# Nanobody design against a PVC group methionine–tRNA ligase

The target is methionine–tRNA ligase from the PVC group, possibly a single domain of it: MVTLEEFKKLDLRVATVRSVKDHPNADKLYLLTVDLGDETREIVAGIKPHYRAEELTGKSVIVVCNLEPALIRGVESRGMLLAAKDDRVLGILTLDRDIRPGSRVS

The starting nanobody, numbered sequentially like the target: QVQLQESGGGLVQAGGSLRLSCAASGTLSDYSSMGWYRQAPGKEREFVATIEESGSTYYADSVKGRFTISRDNAKNTVYLQMNSLKPEDTAVYYCAVEEYFVIHEDYWGQGTQVTVSS

The predicted pose of the binder on its target:
């Protein structure tokens, strides 16, 4: 069981994907530059087999902003985007309405 | 869960060679990779090399041409052949299995010391 207090420790925010690059040291990773309104960040995401770069640029995504930075094959990742997967497909979490980058998610 | 067992570290003179091995037990996904990181005292852990399940290899610039990563998929074992070793290669070398899906999960070995004397 997870308490509401534990869930509230996560800093979840809306971000907009501004650019997408291939990870220099991986087949299946993108480097996403995401806009959080008051800053931008680079996040490593394992979604390349499921998304082309063109469909990601400009997309609203949900980011965990208070994870410890991770070093992923020589590139620092400063957050994690949220996604869901079944047996065939991976889908990233997005919004059904336009909401400003940096807006809090709960 | 994945458990990692490293071997092959030690003391070697500059210009020498070592071969590291890391055996993984447990079930690896089709999206996992195996690789090596290293950490010198007082410094941040750095990427060394990775090999994908497909056989694609990637290296940090500091080790290209000197280190070779390979994988035996039947044994779930990754190897790092380190040639032309330099004192700056001195570090604890960590084996890693990385999985990047819904939740990013890393599995790490306990590390093996490599010391390169001048």
């Amino acid at each position: 069981m997870v308490t509401l207090e534990e869930f509230k420790k996560l800093d979840l925010r809306v971000a907009t994907v501004r650019s997408v690059k291939d990870h220099p040291n991986a087949d299946k990773l993108y480097l996403l530059t995401v806009d959080l309104g008051d800053e931008t960040r680079e996040i490593v995401a394992g979604i390349k087999p499921h998304y082309r770069a063109e469909e990601l640029t400009g997309k609203s995504v949900i980011v965990v902003c208070n994870l410890e930075p991770a070093l992923i094959r020589g590139v620092e990742s400063r957050g994690m985007l949220l996604a869901a997967k079944d047996d065939r497909v991976l889908g990233i979490l997005t919004l059904d309405r336009d909401i400003r980058p940096g807006s809090r998610v709960s | 869960q994945v458990q990692l067992q490293e071997s092959g570290g030690g003391l070697v003179q500059a210009g020498g060679s070592l071969r590291l091995s890391c055996a993984a037990s447990g079930t690896l996904s089709d999206y996992s990779s195996m690789g090596w990181y290293r950490q010198a005292p007082g410094k941040e852990r750095e990427f060394v090399a990775t090999i994908e399940e497909s056989g694609s290899t990637y290296y940090a610039d500091s080790v290209k041409g000197r280190f070779t990563i390979s994988r035996d998929n039947a044994k779930n074992t990754v190897y790092l052949q380190m040639n032309s070793l330099k004192p700056e290669d001195t570090a604890v070398y960590y084996c890693a299995v990385e999985e990047y899906f819904v939740i990013h999960e890393d599995y790490w070995g306990q590390g093996t010391q490599v010391t390169v004397s001048s």

All structures and effects here come from computation, and none from experiment.

## E53D+Y58R+Y100W

Introducing E53D+Y58R+Y100W is predicted to lower binding sharply, and the starting design remains the parent sequence. In the parent, binder Y58 in CDR2 lies along the target's P24–D27 loop and hydrogen-bonds to its D27. Binder Y100 in CDR3 touches target L29, while binder E53 has no steady partner. The variant has no reliable pose, so the loss cannot be traced to one mutation.

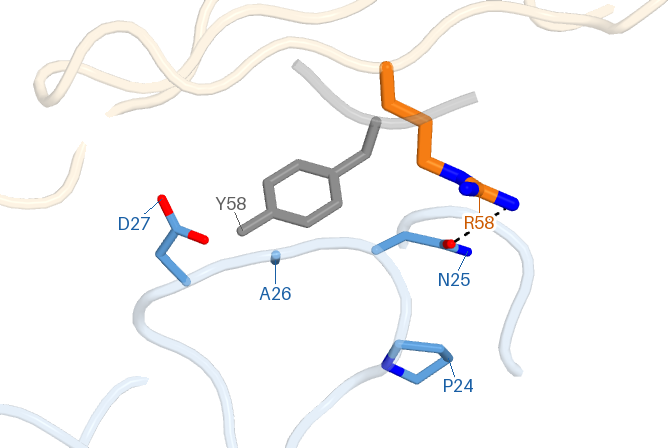
Y58R, with the old side chain in gray, the new one in orange and target P24, N25, A26 and D27 in blue. Only one of the repeated predictions is pictured each time, with dashes for its possible hydrogen bonds; the description keeps to bonds found in a majority of the models.

## T50P+S54V

Following T50P+S54V, predicted binding is essentially unaltered, and the parent is kept. In CDR2, proline rests against target R73 as threonine did, while valine cannot make the serine's hydrogen bond to target D27. Binder Y31 picks up contacts with target H50 and K85. The lost bond may be dispensable or offset by these gains.

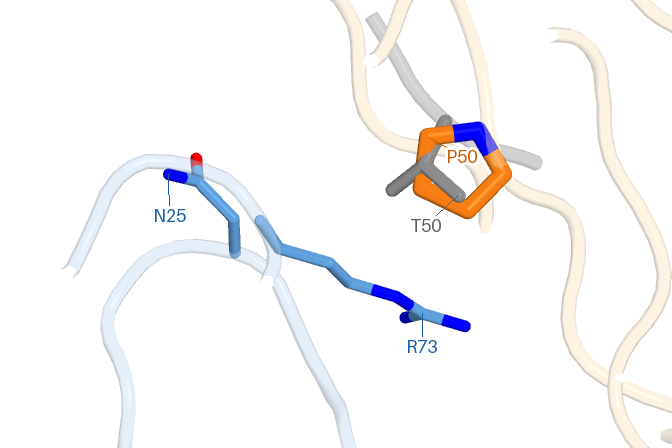
T50P beside target N25 and R73.

## H104Y+D106Q

There is reason to expect that H104Y+D106Q makes binding much stronger, and this variant becomes the parent sequence. In CDR3, histidine touched only target I72, whereas the larger tyrosine reaches both I72 and L29. Glutamine replaces an idle aspartate and, with an amide that can donate hydrogen bonds, engages the backbone of target L71. Either mutation, or both, could account for the gain.

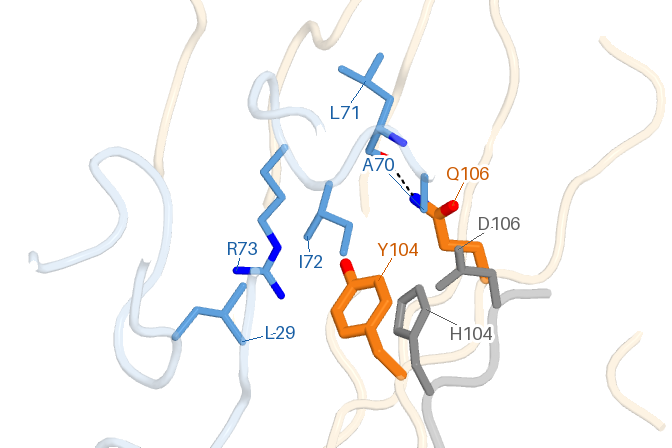
H104Y+D106Q among target L29, A70, L71, I72 and R73.

## T50Y+Y58F+E98D

Predicted binding after T50Y+Y58F+E98D is worse than that of the parent, which stays. Binder Y50 still lies against target R73, and the shorter D98 in CDR3 keeps the salt bridge to it. Binder F58, lacking a hydroxyl, loses the hydrogen bond to target D27 and the contact with target P24. Binder S54 also releases that aspartate, so a weaker hold on the loop is a plausible cause.

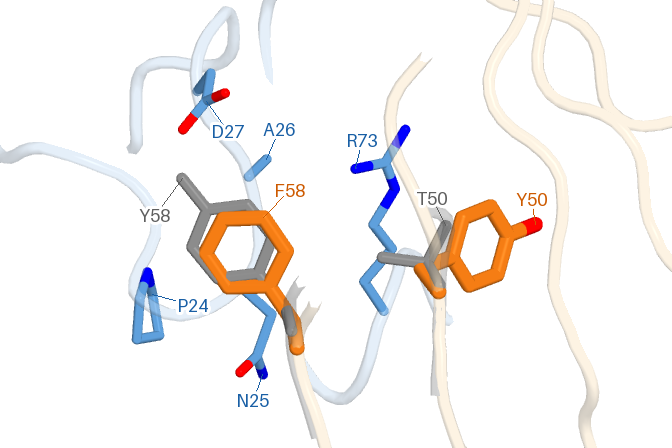
Y58F and T50Y with target P24–D27 and R73.

## E52K+Y58F+F101W

Per the model, E52K+Y58F+F101W probably lowers affinity greatly, and the variant is dropped with no dependable pose. In the parent, binder E52 in CDR2 forms a salt bridge with target R73 and hydrogen-bonds to the backbone of target D27, despite that residue's like charge. Lysine would put a positive charge beside the arginine. That is a likely cause, although the changes to the binder's two rings, including F101 against target K85, may contribute.

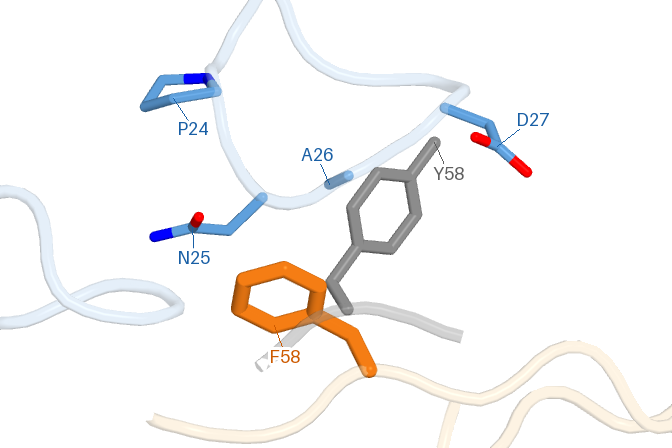
Y58F beside target P24–D27.

## Y58R+Y104F

Introducing Y58R+Y104F is expected to weaken binding severely, so the parent is unchanged. Again no credible pose emerges. Phenylalanine keeps the ring that covered target L29 and I72, whereas arginine replaces the flat ring against the target's P24–D27 loop with a flexible, charged chain. Y58R is the stronger suspect, having now appeared in two variants without a settled pose.

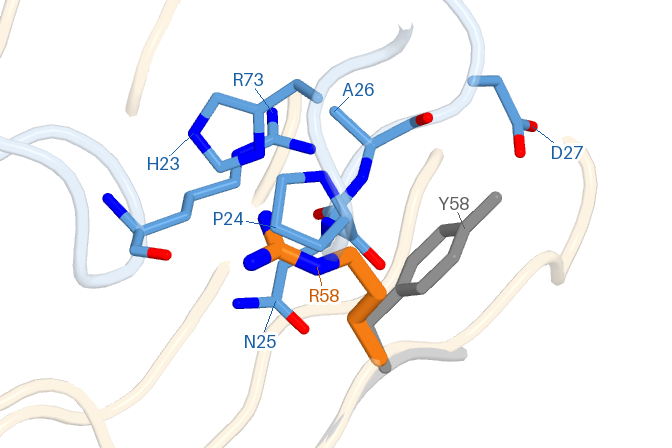
Y58R near target H23–D27 and R73, with the variant laid onto the earlier design's pose.

## S32Y+S33G+Y100L

Following S32Y+S33G+Y100L, predicted binding is enhanced, and this becomes the parent sequence. In CDR1, serine 32 had no steady contact, but tyrosine hydrogen-bonds to the backbone of target D27 and K28 and nestles against target K28, L29 and R73. Glycine gives up serine 33's hydrogen bond to that arginine, perhaps making room. Binder L100 retains the contacts with target K28 and L29 but not G46.

Binder D30 also gains a salt bridge to target K85, and binder V102 reaches target A83. Binder S54 and F101 lose their hold on target D27 and K85, respectively. No mutation can be credited alone.

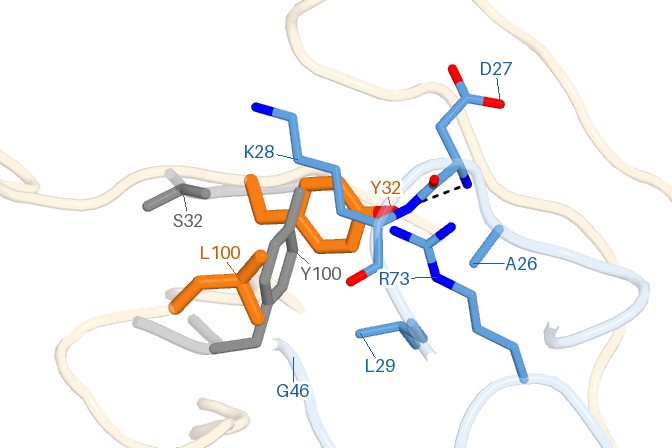
Y100L and S32Y with target A26–L29, G46 and R73.

## Y104W+Q106V

Y104W+Q106V can be expected to make binding weaker, and neither mutation is retained. Tryptophan, though larger, touches target I72 without reaching L29, and valine has no polar group for the backbone of target L71. Both contacts gained with H104Y+D106Q disappear, which supports their joint value without separating them.

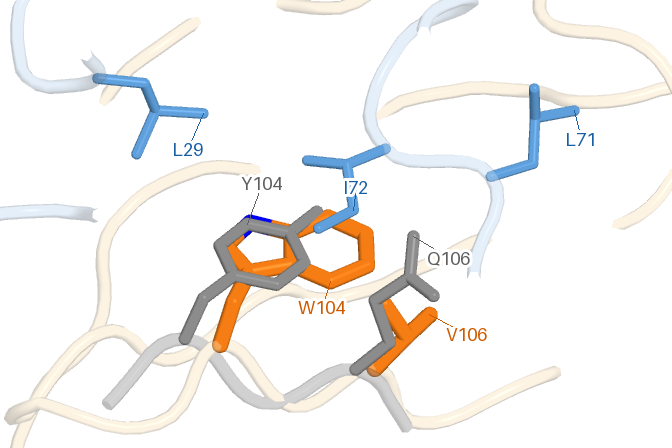
Y104W+Q106V beside target L29, L71 and I72.

## Y32K+T50Y

Modelled binding after Y32K+T50Y is worse than that of the parent, which is kept. Lysine loses all of the tyrosine's steady contacts, plausibly because it is repelled by target K28 and R73. The salt bridge from binder D30 to target K85 also goes. Binder Y50 adds a hydrogen bond to target R73, apparently too little to compensate.

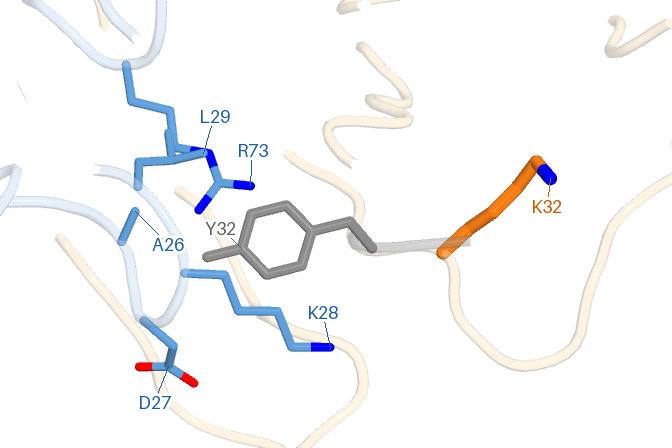
Y32K near target A26–L29 and R73.

## E52R+E53Y

Per the model, E52R+E53Y probably reduces affinity drastically, leaving the parent in place. In the parent, binder E52 pairs with target R73 and binder E53 with target K28. The mutations remove both acids and bring a positive charge to a basic patch, which likely explains why no convincing pose is found.

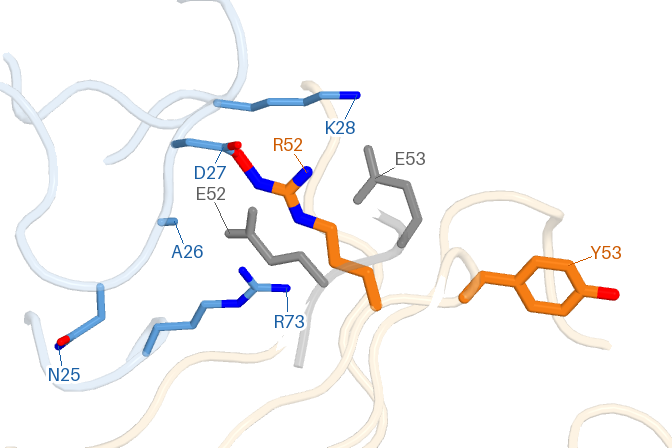
E52R+E53Y with target N25–K28 and R73.

## E52R+E53A+L100Y

Introducing E52R+E53A+L100Y is predicted to lower binding steeply, and the variant is set aside. The same two acids are gone, and the pose is again unresolved. Tyrosine at binder position 100 was compatible with earlier poses, so suspicion falls on CDR2. Every variant with a basic residue at binder position 52 has lacked a reliable pose.

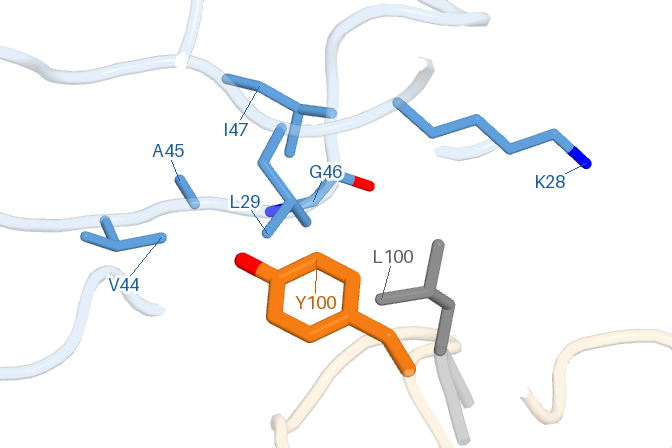
L100Y near target K28, L29 and V44–I47, with the variant laid onto the earlier design's pose.

## Y32D+Y58F+V102I

Following Y32D+Y58F+V102I, computed binding is about the same, and the parent stays. Aspartate exchanges the tyrosine's packing and backbone bonds for salt bridges with target K28 and R73, suggesting another way to satisfy this basic patch. Binder F58 loses target D27, while binder I102 covers target A83–K85 as valine did. Binder D30 and E53 lose their salt bridges, but binder Y104 gains a hydrogen bond to target R73, so gains and losses may cancel.

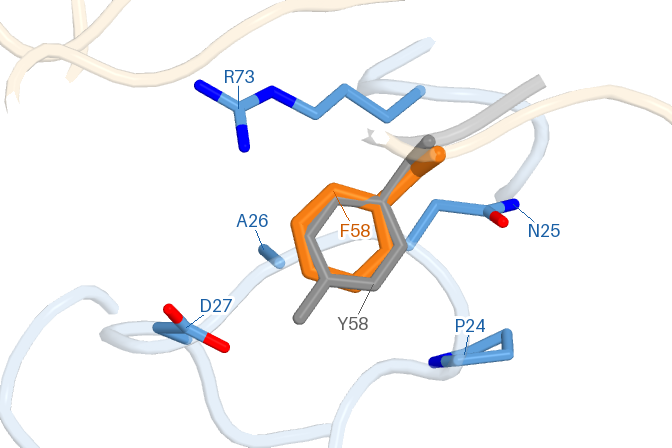
Y58F with target P24–D27 and R73.

## Y32R+G33P+Y58G

There is reason to expect that Y32R+G33P+Y58G makes binding far weaker, and it is not carried forward. Like lysine, arginine finds no steady partner at binder position 32. Glycine removes the ring at binder position 58 and only grazes target N25. Proline does contact target R73, but the salt bridges from binder D30 and E53 vanish.

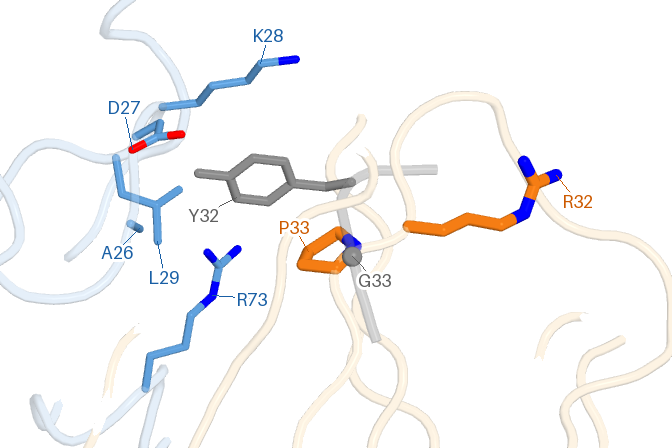
Y32R and G33P near target A26–L29 and R73.

## G33Y+L100I+Y104R

Predicted binding after G33Y+L100I+Y104R is much worse than that of the parent, which is retained. Binder Y33 settles against target K28 and R73 while binder Y32 loses its backbone hydrogen bonds, suggesting competition for space. Binder I100 trades target K28 for I72 and a backbone bond with G46. Binder R104 leaves target L29 and hydrogen-bonds to target S77 and the backbone of E68 and G79. These new contacts apparently cannot replace the old ones.

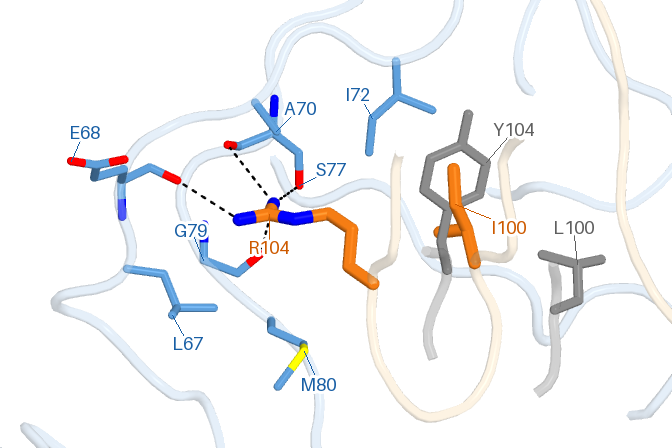
Y104R and L100I, with target L67, E68, A70, I72, S77, G79 and M80.

## G33S+Y58F

Per the model, G33S+Y58F probably lowers affinity, and the parent stands. Serine restores the hydrogen bond to target R73, but binder Y32 loses both backbone bonds and binder D30 its salt bridge. Binder F58 stays against the target loop without bonding to its D27. Since Y58F also appeared in a neutral variant, crowding of binder Y32 by serine is a reasonable, though unisolated, explanation.

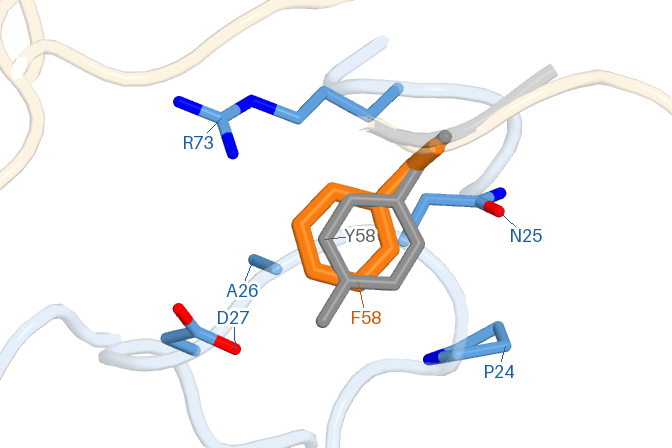
Y58F alongside target P24–D27 and R73.

## E53D+S56K+Q106E

Introducing E53D+S56K+Q106E is expected to lower binding, so the parent is kept. Aspartate preserves the salt bridge to target K28. In CDR2, lysine loses the serine's hydrogen bond to target D27 and forms no salt bridge in its place. Glutamate lacks glutamine's donor group and only brushes target L71 and I72. Either lost bond could matter, as could the broken salt bridge from binder D30.

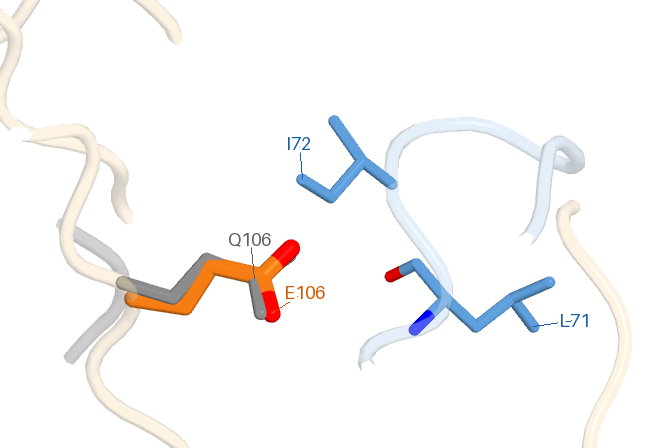
Q106E beside target L71 and I72.

## Y32I+G33Q+Y104D

Following Y32I+G33Q+Y104D, predicted binding is greatly reduced, and the variant is discarded. Isoleucine makes none of the tyrosine's steady contacts, so hydrophobicity alone seems insufficient there, and glutamine scarcely reaches target R73. Aspartate keeps target I72 but loses L29, placing a charge on a nonpolar surface. Binder D30 and E53 again lose their salt bridges.

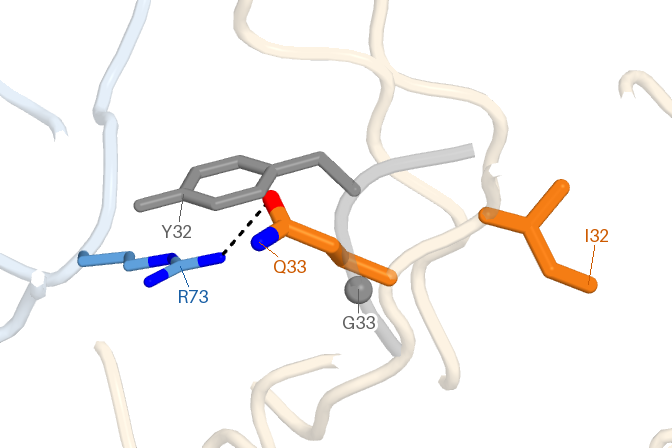
Y32I and G33Q near target R73, with the old binder laid onto the new pose.

## The resulting design

The best design carries S32Y+S33G+Y100L+H104Y+D106Q. It has a confidently modelled interface and is predicted to bind far better than the starting nanobody.

Its sequence is: QVQLQESGGGLVQAGGSLRLSCAASGTLSDYYGMGWYRQAPGKEREFVATIEESGSTYYADSVKGRFTISRDNAKNTVYLQMNSLKPEDTAVYYCAVEELFVIYEQYWGQGTQVTVSS

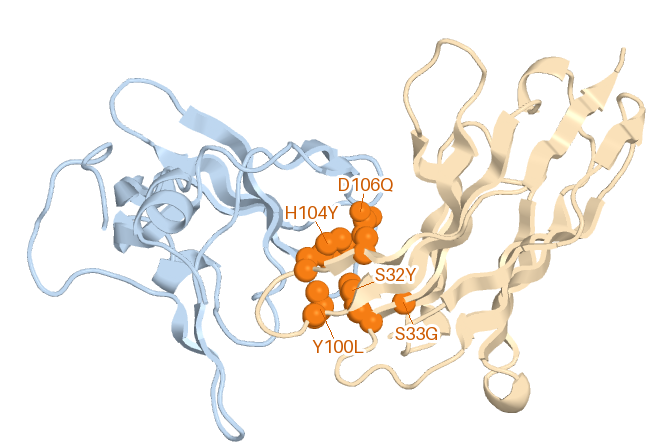
The whole final complex, with the target in pale blue, the binder in pale orange and side chains that differ from the start as orange spheres.

## What the predictions favor

The interface centers on target R73, the target's N25–L29 loop and its L71–I72 strand. The predictions favor surrounding R73 with the binder's acidic E52 and E98 and aromatic Y32, Y37 and F47, the last two being framework residues that were never varied. Acids at binder positions 53 and 30 complement target K28 and K85.

Along the loop, the favored binder residues are Y58, S56 and Y32 with glycine beside it, although aspartate at 32 and phenylalanine at 58 are tolerated in one combination. In CDR3, the models prefer L100 and Y104 over target L29, with Y104 also covering I72. They also favor a hydrogen-bond donor such as Q106 for the backbone of target L71, and valine or isoleucine at 102 against target A83–K85.

The predictions argue against basic residues at binder positions 32, 52 and 58, charge at 104, tyrosine at 50 and anything larger than glycine next to Y32 at 33. Every variant combined several mutations, so these preferences are inferences from recurring patterns.